A nanobody against a Dabb family protein

The target is a Dabb family protein from Oscillospiraceae, possibly one domain of a longer chain. The site is mostly helical, mixing charged and nonpolar side chains, with a little adjoining strand.

Target sequence: MIRHIVMWKLTDEAKNSNLQGFVADLQSKFKALIGLVDGLMEIELGLTYEASDYPLVLCCKFTSKEALEGYQVHPAHLAIKDCIKKNTSARIAADYEA

Starting nanobody, 124 residues: QVQLVESGGGLVQTGDSLRLSCAASGRIDSGYAMGWFRQAPGKERELVAAIFLSTGRAYYADFAKGRFTISRDNAKNMLYLRMSSLKPEDTAVYYCAASRMASGSFSADDIEYWGQGTQVTVSS

This is the structural model for those sequences.
């Protein structure tokens, strides 16, 4: 099993607009990838409940390294990334075997 | 730091084959993906093919499947793109790219290192 964890800083504009609507829209788009991306088992997007420098958090579970690679080039995932880049200013990530 | 230098572009005719080369320098380990993107005039850069160093697996855009082959020579730190059955719509600047998997998707916006590009022109 592969865990893929991503955290983003939000732009000031994103924080000051309809943030809850933005996150809900993204949650829906990420959930739609289950069954579309081979080997994607779990995907969750959320906001931290306490203040954080990286408040937008994505947690994914993949069956294999190959499944994660397919996700990294999958057109449906790349379409979501375009939306995220407009509303974020920094990204950190970790991939580990569990 | 990673540096990428493409070569092998040029003017060819419809139906020809061409091999692009990318010489890579610096630290490239199994945490990287490498690949080729192309950009036609007035268009955004689009993925042509990628190879993931951890698995050695290659992934191709639909237009490249069956015509293009990506490969890597680890000993020489070279990345190749063999293009066959070239068409006028394959005319573009071709870019070598490298990125760590932790940087995100293997998309133009997430790429850490780009080459300068090599022009491929396919005449009818």
């Amino acid at each position: 099993m592969i865990r893929h964890i991503v955290m983003w800083k939000l732009t000031d504009e994103a924080k000051n607009s309809n943030l809850q609507g933005f996150v809900a829209d993204l949650q829906s788009k990420f959930k739609a990838l289950i069954g579309l991306v081979d080997g994607l088992m779990e995907i969750e997007l959320g906001l931290t409940y306490e203040a954080s420098d990286y408040p937008l958090v994505l947690c994914c579970k993949f069956t294999s390294k190959e499944a994660l690679e397919g996700y990294q080039v999958h057109p449906a995932h790349l379409a979501i990334k375009d939306c995220i880049k407009k509303n974020t200013s920094a990204r950190i990530a970790a991939d580990y075997e569990a | 730091q990673v540096q990428l230098v493409e070569s092998g572009g040029g003017l060819v005719q419809t139906g020809d084959s061409l091999r692009l080369s990318c010489a890579a320098s610096g630290r490239i380990d199994s945490g990287y993906a490498m690949g080729w993107f192309r950009q036609a005039p007035g268009k955004e850069r689009e993925l042509v093919a990628a190879i993931f160093l951890s698995t050695g697996r290659a992934y191709y855009a639909d237009f490249a499947k069956g015509r293009f082959t990506i490969s890597r020579d680890n000993a020489k730190n070279m990345l190749y793109l063999r293009m066959s059955s070239l068409k006028p719509e394959d005319t573009a600047v071709y870019y070598c790219a490298a990125s760590r998997m932790a940087s995100g998707s293997f998309s133009a916006d997430d790429i850490e290192y780009w080459g300068q590009g090599t022009q491929v022109t396919v005449s009818s």

Numbering runs sequentially along each chain rather than by an antibody scheme. All structures and outcomes here are computed, and none has been measured. Each design is compared with the parent sequence, meaning the best one so far.

The first design makes S105Y/D109P in the nanobody's CDR3. The starting sequence has no reliable placement on the target, so neither old residue has known contacts. Predicted binding is unchanged. The complex remains uncertain, and both substitutions are dropped.

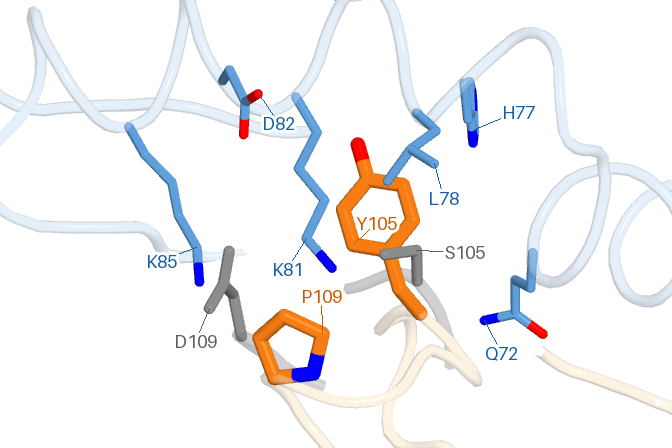
S105Y/D109P with target Gln72, Lys81, Asp82 and Lys85, showing old side chains in gray, new ones in orange and target residues in blue. Here and below, any dashes link polar atoms that lie close in one sampled model; only those that persist from model to model count as bonds in the text.

Y59W enlarges an aromatic residue in CDR2 whose partners are likewise undefined. Predicted binding stays where it was. The indole brings no clearer docking, so Tyr59 remains.

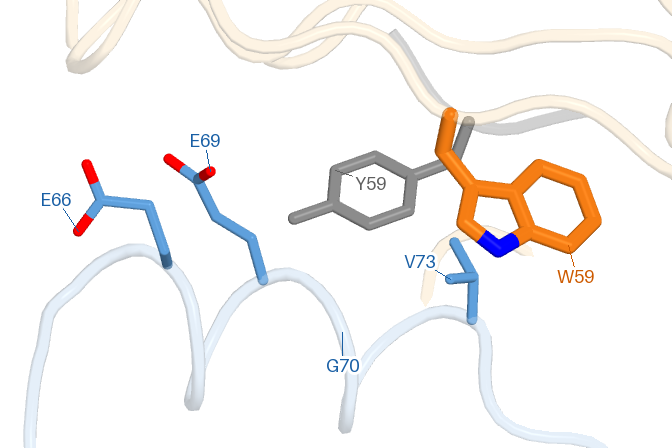
Y59W with target Glu66, Glu69, Gly70 and Val73.

D109G removes an acidic CDR3 side chain, again without established contacts. This leaves predicted binding unchanged. Gly109 does make a backbone hydrogen bond to target Lys85, but with no overall gain it is not kept.

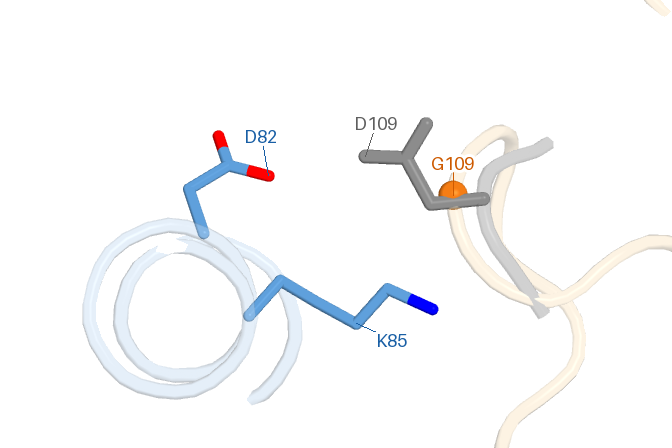
D109G with target Asp82 and Lys85.

S54L puts a larger, nonpolar side chain in place of a CDR2 serine with no assignable partners. Predicted binding is improved, and this becomes the parent sequence. The nanobody now has a defined placement, yet Leu54 only grazes target Lys65 and Glu69, too little contact to explain the gain.

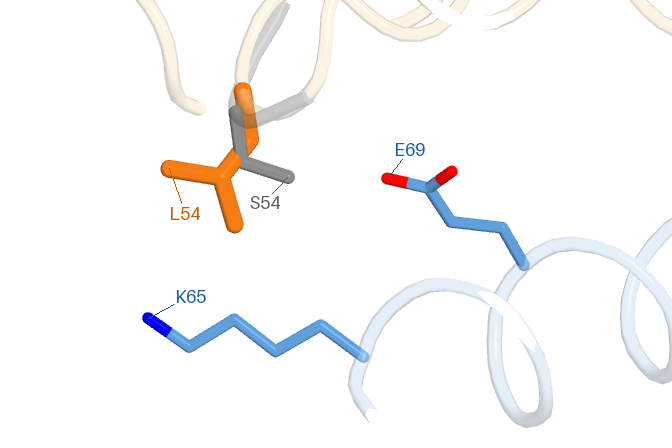
S54L with target Lys65 and Glu69.

Next door in CDR2, T55S trims a threonine that lies against target Glu66 and Glu69 and hydrogen bonds to the latter. Predicted binding is reduced, and the docking becomes uncertain. Serine retains a hydroxyl, so threonine's methyl probably matters, either for packing or for aiming that hydroxyl.

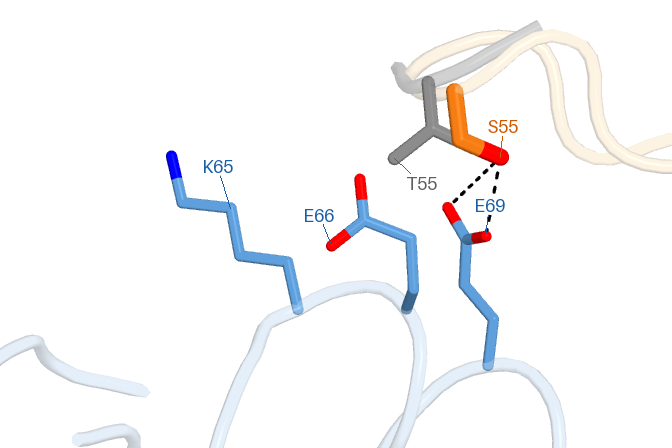
T55S with target Lys65, Glu66 and Glu69.

F52Y/G104A alters both loops. In CDR2, Phe52 rests on target Glu69 and Val73, while in CDR3, Gly104 just brushes target Gln72 and Arg91. Predicted binding is greatly reduced, with no dependable complex. Either added group could crowd the interface, and this design cannot separate them.

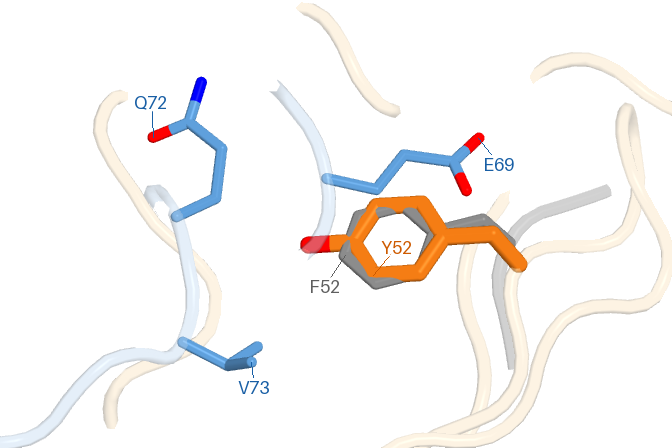
F52Y with target Glu69, Gln72 and Val73.

T55I keeps the branched shape of the threonine beside target Glu66 and Glu69 but replaces its hydroxyl with hydrocarbon. The result is a large reduction in predicted binding and an unresolved placement. Isoleucine cannot hydrogen bond to Glu69, and its extra nonpolar bulk probably sits poorly among carboxylates.

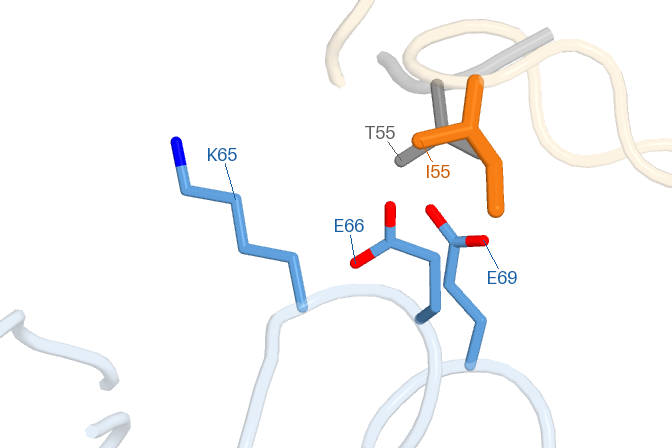
T55I with target Lys65, Glu66 and Glu69.

In Y59T/S107V, the CDR2 tyrosine being replaced hydrogen bonds to the backbone of target Glu66 and covers Glu69, Gly70 and Val73. The CDR3 serine touches target Leu78 and hydrogen bonds to Lys81. Predicted binding is reduced, and the model no longer settles on a complex. Threonine lacks tyrosine's reach and valine lacks a hydroxyl, so either could contribute.

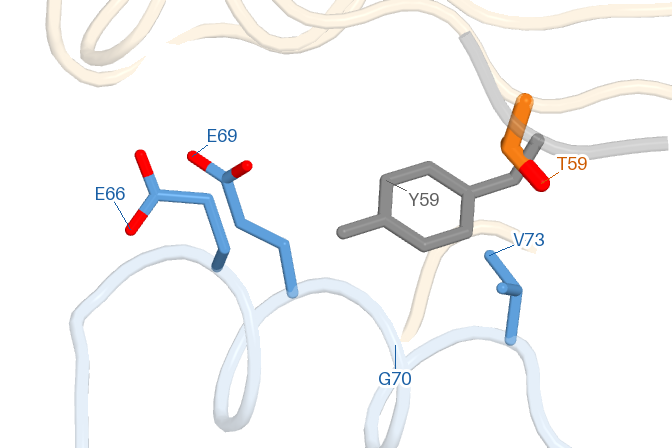
Y59T with target Glu66, Glu69, Gly70 and Val73.

G104D/F106P changes the middle of CDR3, where Gly104 skims target Gln72 and Arg91, and Phe106 shares a main-chain hydrogen bond with Gln72. Predicted binding falls sharply, and no clear arrangement survives. Proline has no amide hydrogen to donate, and aspartate is less flexible than glycine, so one or both may distort the loop.

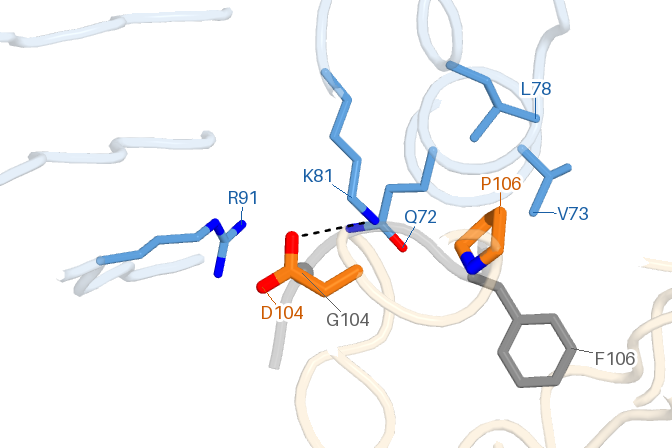
G104D/F106P with target Gln72, Val73, Leu78, Lys81 and Arg91.

F52N/T55K replaces both the ring over target Glu69 and Val73 and the threonine bonded to Glu69. Predicted binding is much reduced, and the new contacts cannot be trusted. Lysine might seem suited to nearby glutamates, but any attraction evidently fails to offset the combined changes.

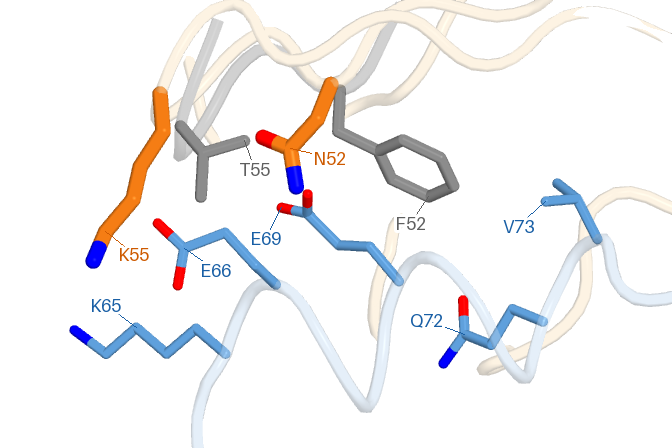
F52N/T55K laid onto the parent's pose, with target Glu66, Glu69 and Val73.

F52D by itself swaps the ring on target Glu69 and Val73 for a short acid. Here predicted binding drops steeply, and the placement is lost. Aspartate would leave Val73 less covered and bring negative charge toward Glu69, both plausible costs.

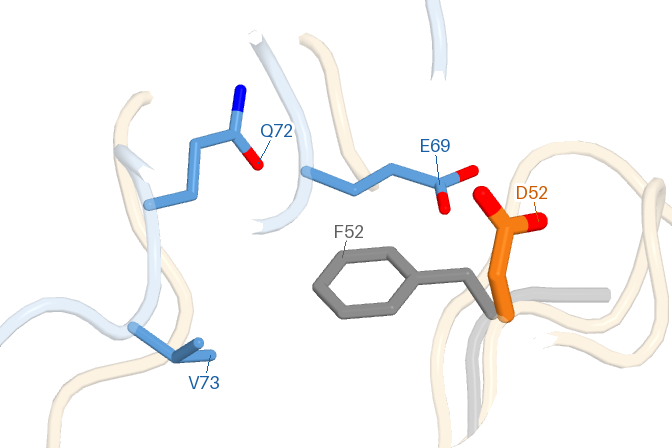
F52D laid onto the parent's pose, with target Glu69, Gln72 and Val73.

F52Y, now alone, adds only a hydroxyl to that same ring against target Glu69 and Val73. Predicted binding is greatly reduced, again without a trustworthy complex. This substitution is therefore enough to account for the F52Y/G104A result, leaving the effect of G104A unknown. The ring's tip may have no room for a polar group.

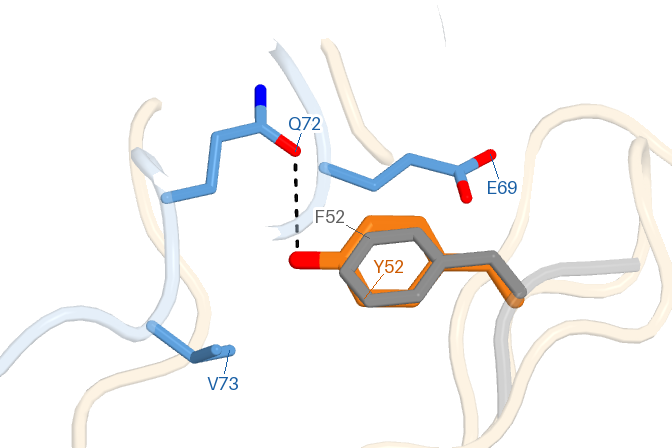
F52Y with target Glu69, Gln72 and Val73.

F52S/D109Y pairs another replacement of the ring on target Glu69 and Val73 with a CDR3 change. Asp109 leans on target Lys85 and makes a backbone hydrogen bond to it, but also lies near the like charge of target Asp82. Predicted binding is far lower, with the docking unresolved. Losing Phe52 is the likelier cause, given the single substitutions there, and could mask any benefit from removing the repulsion.

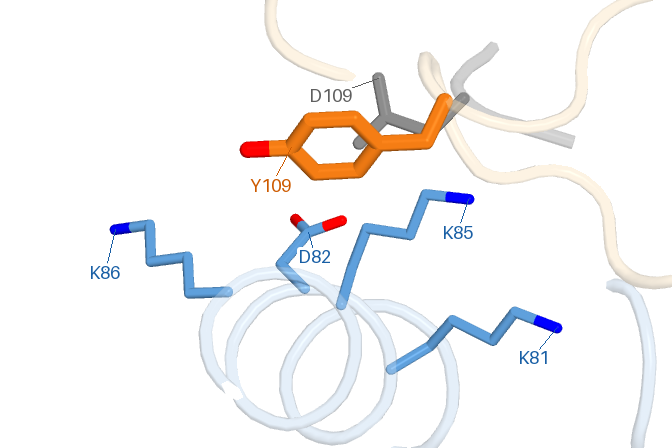
D109Y with target Lys81, Asp82, Lys85 and Lys86.

S107L puts leucine at the CDR3 serine that touches target Leu78 and hydrogen bonds to Lys81. Predicted binding is essentially unchanged, so the parent sequence stands. Leu107 contacts target Val73, Leu78 and Lys81, and binder Tyr59 gains a hydrogen bond to target Glu69. These gains seem to balance the lost serine bond.

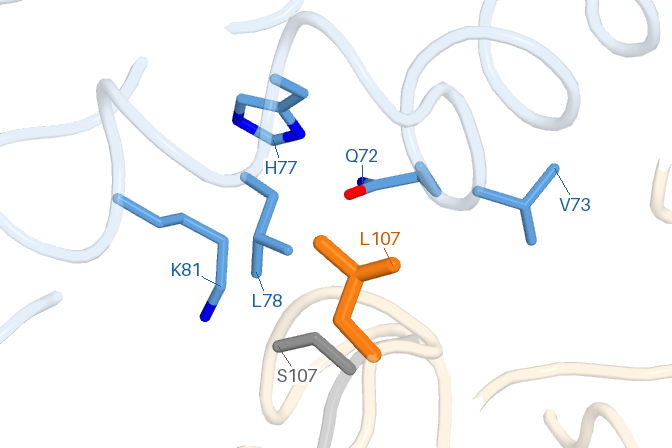
S107L with target Val73, Leu78 and Lys81.

T55R offers target Glu66 and Glu69 a long, positive side chain in place of the threonine nestled against them. Predicted binding is strongly reduced, and no definite complex emerges. Together with the other variants here, this suggests that threonine's compact shape and hydroxyl count for more than complementary charge.

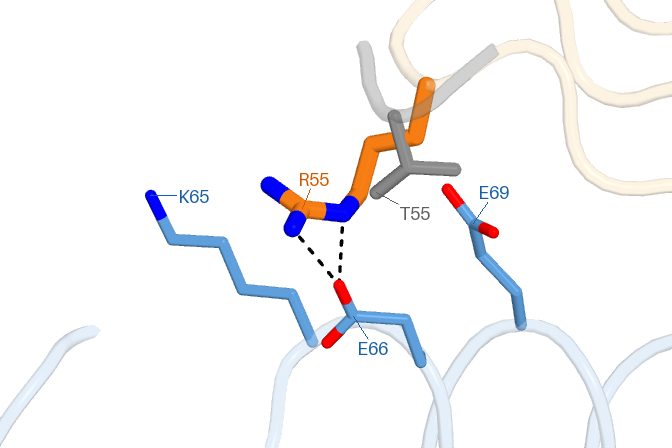
T55R with target Lys65, Glu66 and Glu69.

F52L keeps the side chain on target Glu69 and Val73 nonpolar but makes it smaller and branched. There is a large loss of predicted binding, along with the defined placement. Hydrophobicity alone appears insufficient, and every replacement tried points to a close fit for the plain phenyl ring.

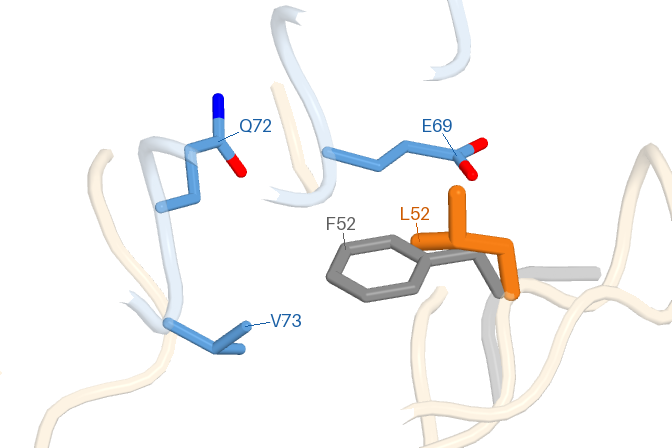
F52L laid onto the parent's pose, with target Glu69, Gln72 and Val73.

S105D adds a negative charge at a CDR3 serine whose only partner is target Gln72. Predicted binding is greatly improved, making this the new parent sequence. Asp105 lies against target Gln72, His77, Leu78 and Lys81 and forms a salt bridge with Lys81, while binder Tyr59 gains a hydrogen bond to target Glu69. The charge pair probably anchors the loop. The Tyr59 bond also appeared with S107L, without a net gain, so it is a less likely explanation.

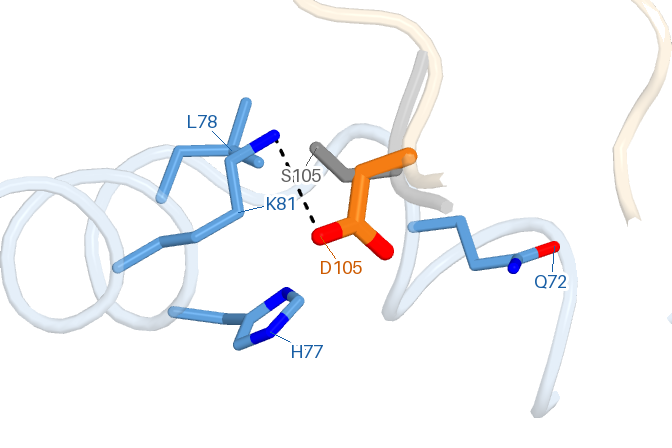
S105D with target Gln72, His77, Leu78 and Lys81.

S99A/A102S removes one hydroxyl from CDR3 and adds another. Ser99 has no persistent target contact, and Ala102 makes a backbone hydrogen bond to target Arg91. Predicted binding is improved, and both substitutions are carried forward. Ala99 stays out of contact, Ser102 keeps the bond, and binder Ser103 gains its own backbone hydrogen bond to Arg91. A subtle shift of the loop may be responsible, though neither substitution can be credited alone.

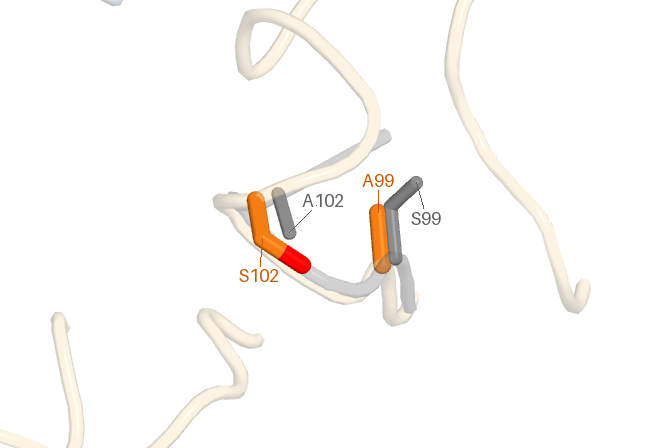
S99A/A102S, with no target residue close enough to be drawn.

D105Y puts an aromatic ring where the aspartate meets target Gln72 and Leu78 and pairs with Lys81. Predicted binding is greatly reduced, so Asp105 stays. Tyr105 still contacts target His77, Leu78 and Lys81, but the salt bridge is gone. Binder Phe106 gains contact with target Val73 as framework Leu47 loses it, and Gly104 loses a backbone hydrogen bond to target Gln72. The bulky ring apparently shifts the loop without making up for the charge pair.

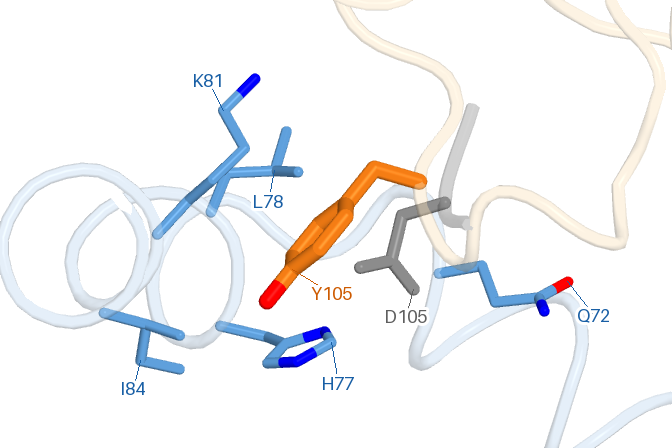
D105Y with target Gln72, His77, Leu78 and Lys81.

The best design overall carries S54L/S99A/A102S/S105D. Its predicted binding is far better than the starting nanobody's, although the modelled interface is only moderately confident.

Final sequence: QVQLVESGGGLVQTGDSLRLSCAASGRIDSGYAMGWFRQAPGKERELVAAIFLLTGRAYYADFAKGRFTISRDNAKNMLYLRMSSLKPEDTAVYYCAAARMSSGDFSADDIEYWGQGTQVTVSS

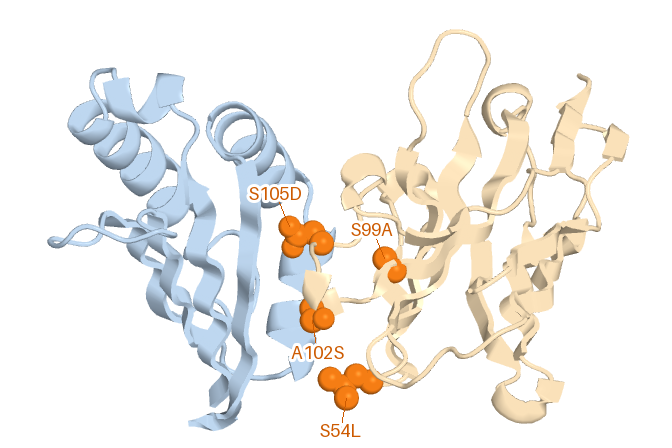
The whole final complex, with the target in pale blue, the binder in pale orange and side chains that differ from the start as orange spheres.

Around target Glu66, Glu69, Gly70 and Val73, the predictions favor a closely fitted CDR2: phenylalanine at binder position 52 and threonine at 55. Tyr59 adds packing and hydrogen bonds, though its role is less cleanly tested. Binder Arg57 and Leu47 flank this patch, on target Glu66 and Val73 respectively. Leucine is preferred to serine at binder position 54, for reasons the contacts leave open.

In CDR3, the predictions favor a short acid at position 105, facing target Lys81. Binder Asp110 also forms salt bridges with target Lys81 and Lys85, although it was never varied. The rest of the loop relies largely on its backbone, with Gly104 and Phe106 hydrogen bonding to target Gln72, and Ser102 and Ser103 to target Arg91. Binder position 107 accepts serine or leucine, while Asp109 remains near target Asp82, a possible repulsion left unresolved.

The predictions argue against replacing binder Phe52 even with close relatives, putting nonpolar or long basic side chains at 55, trading Asp105 for a bulky ring, or combining aspartate at 104 with proline at 106.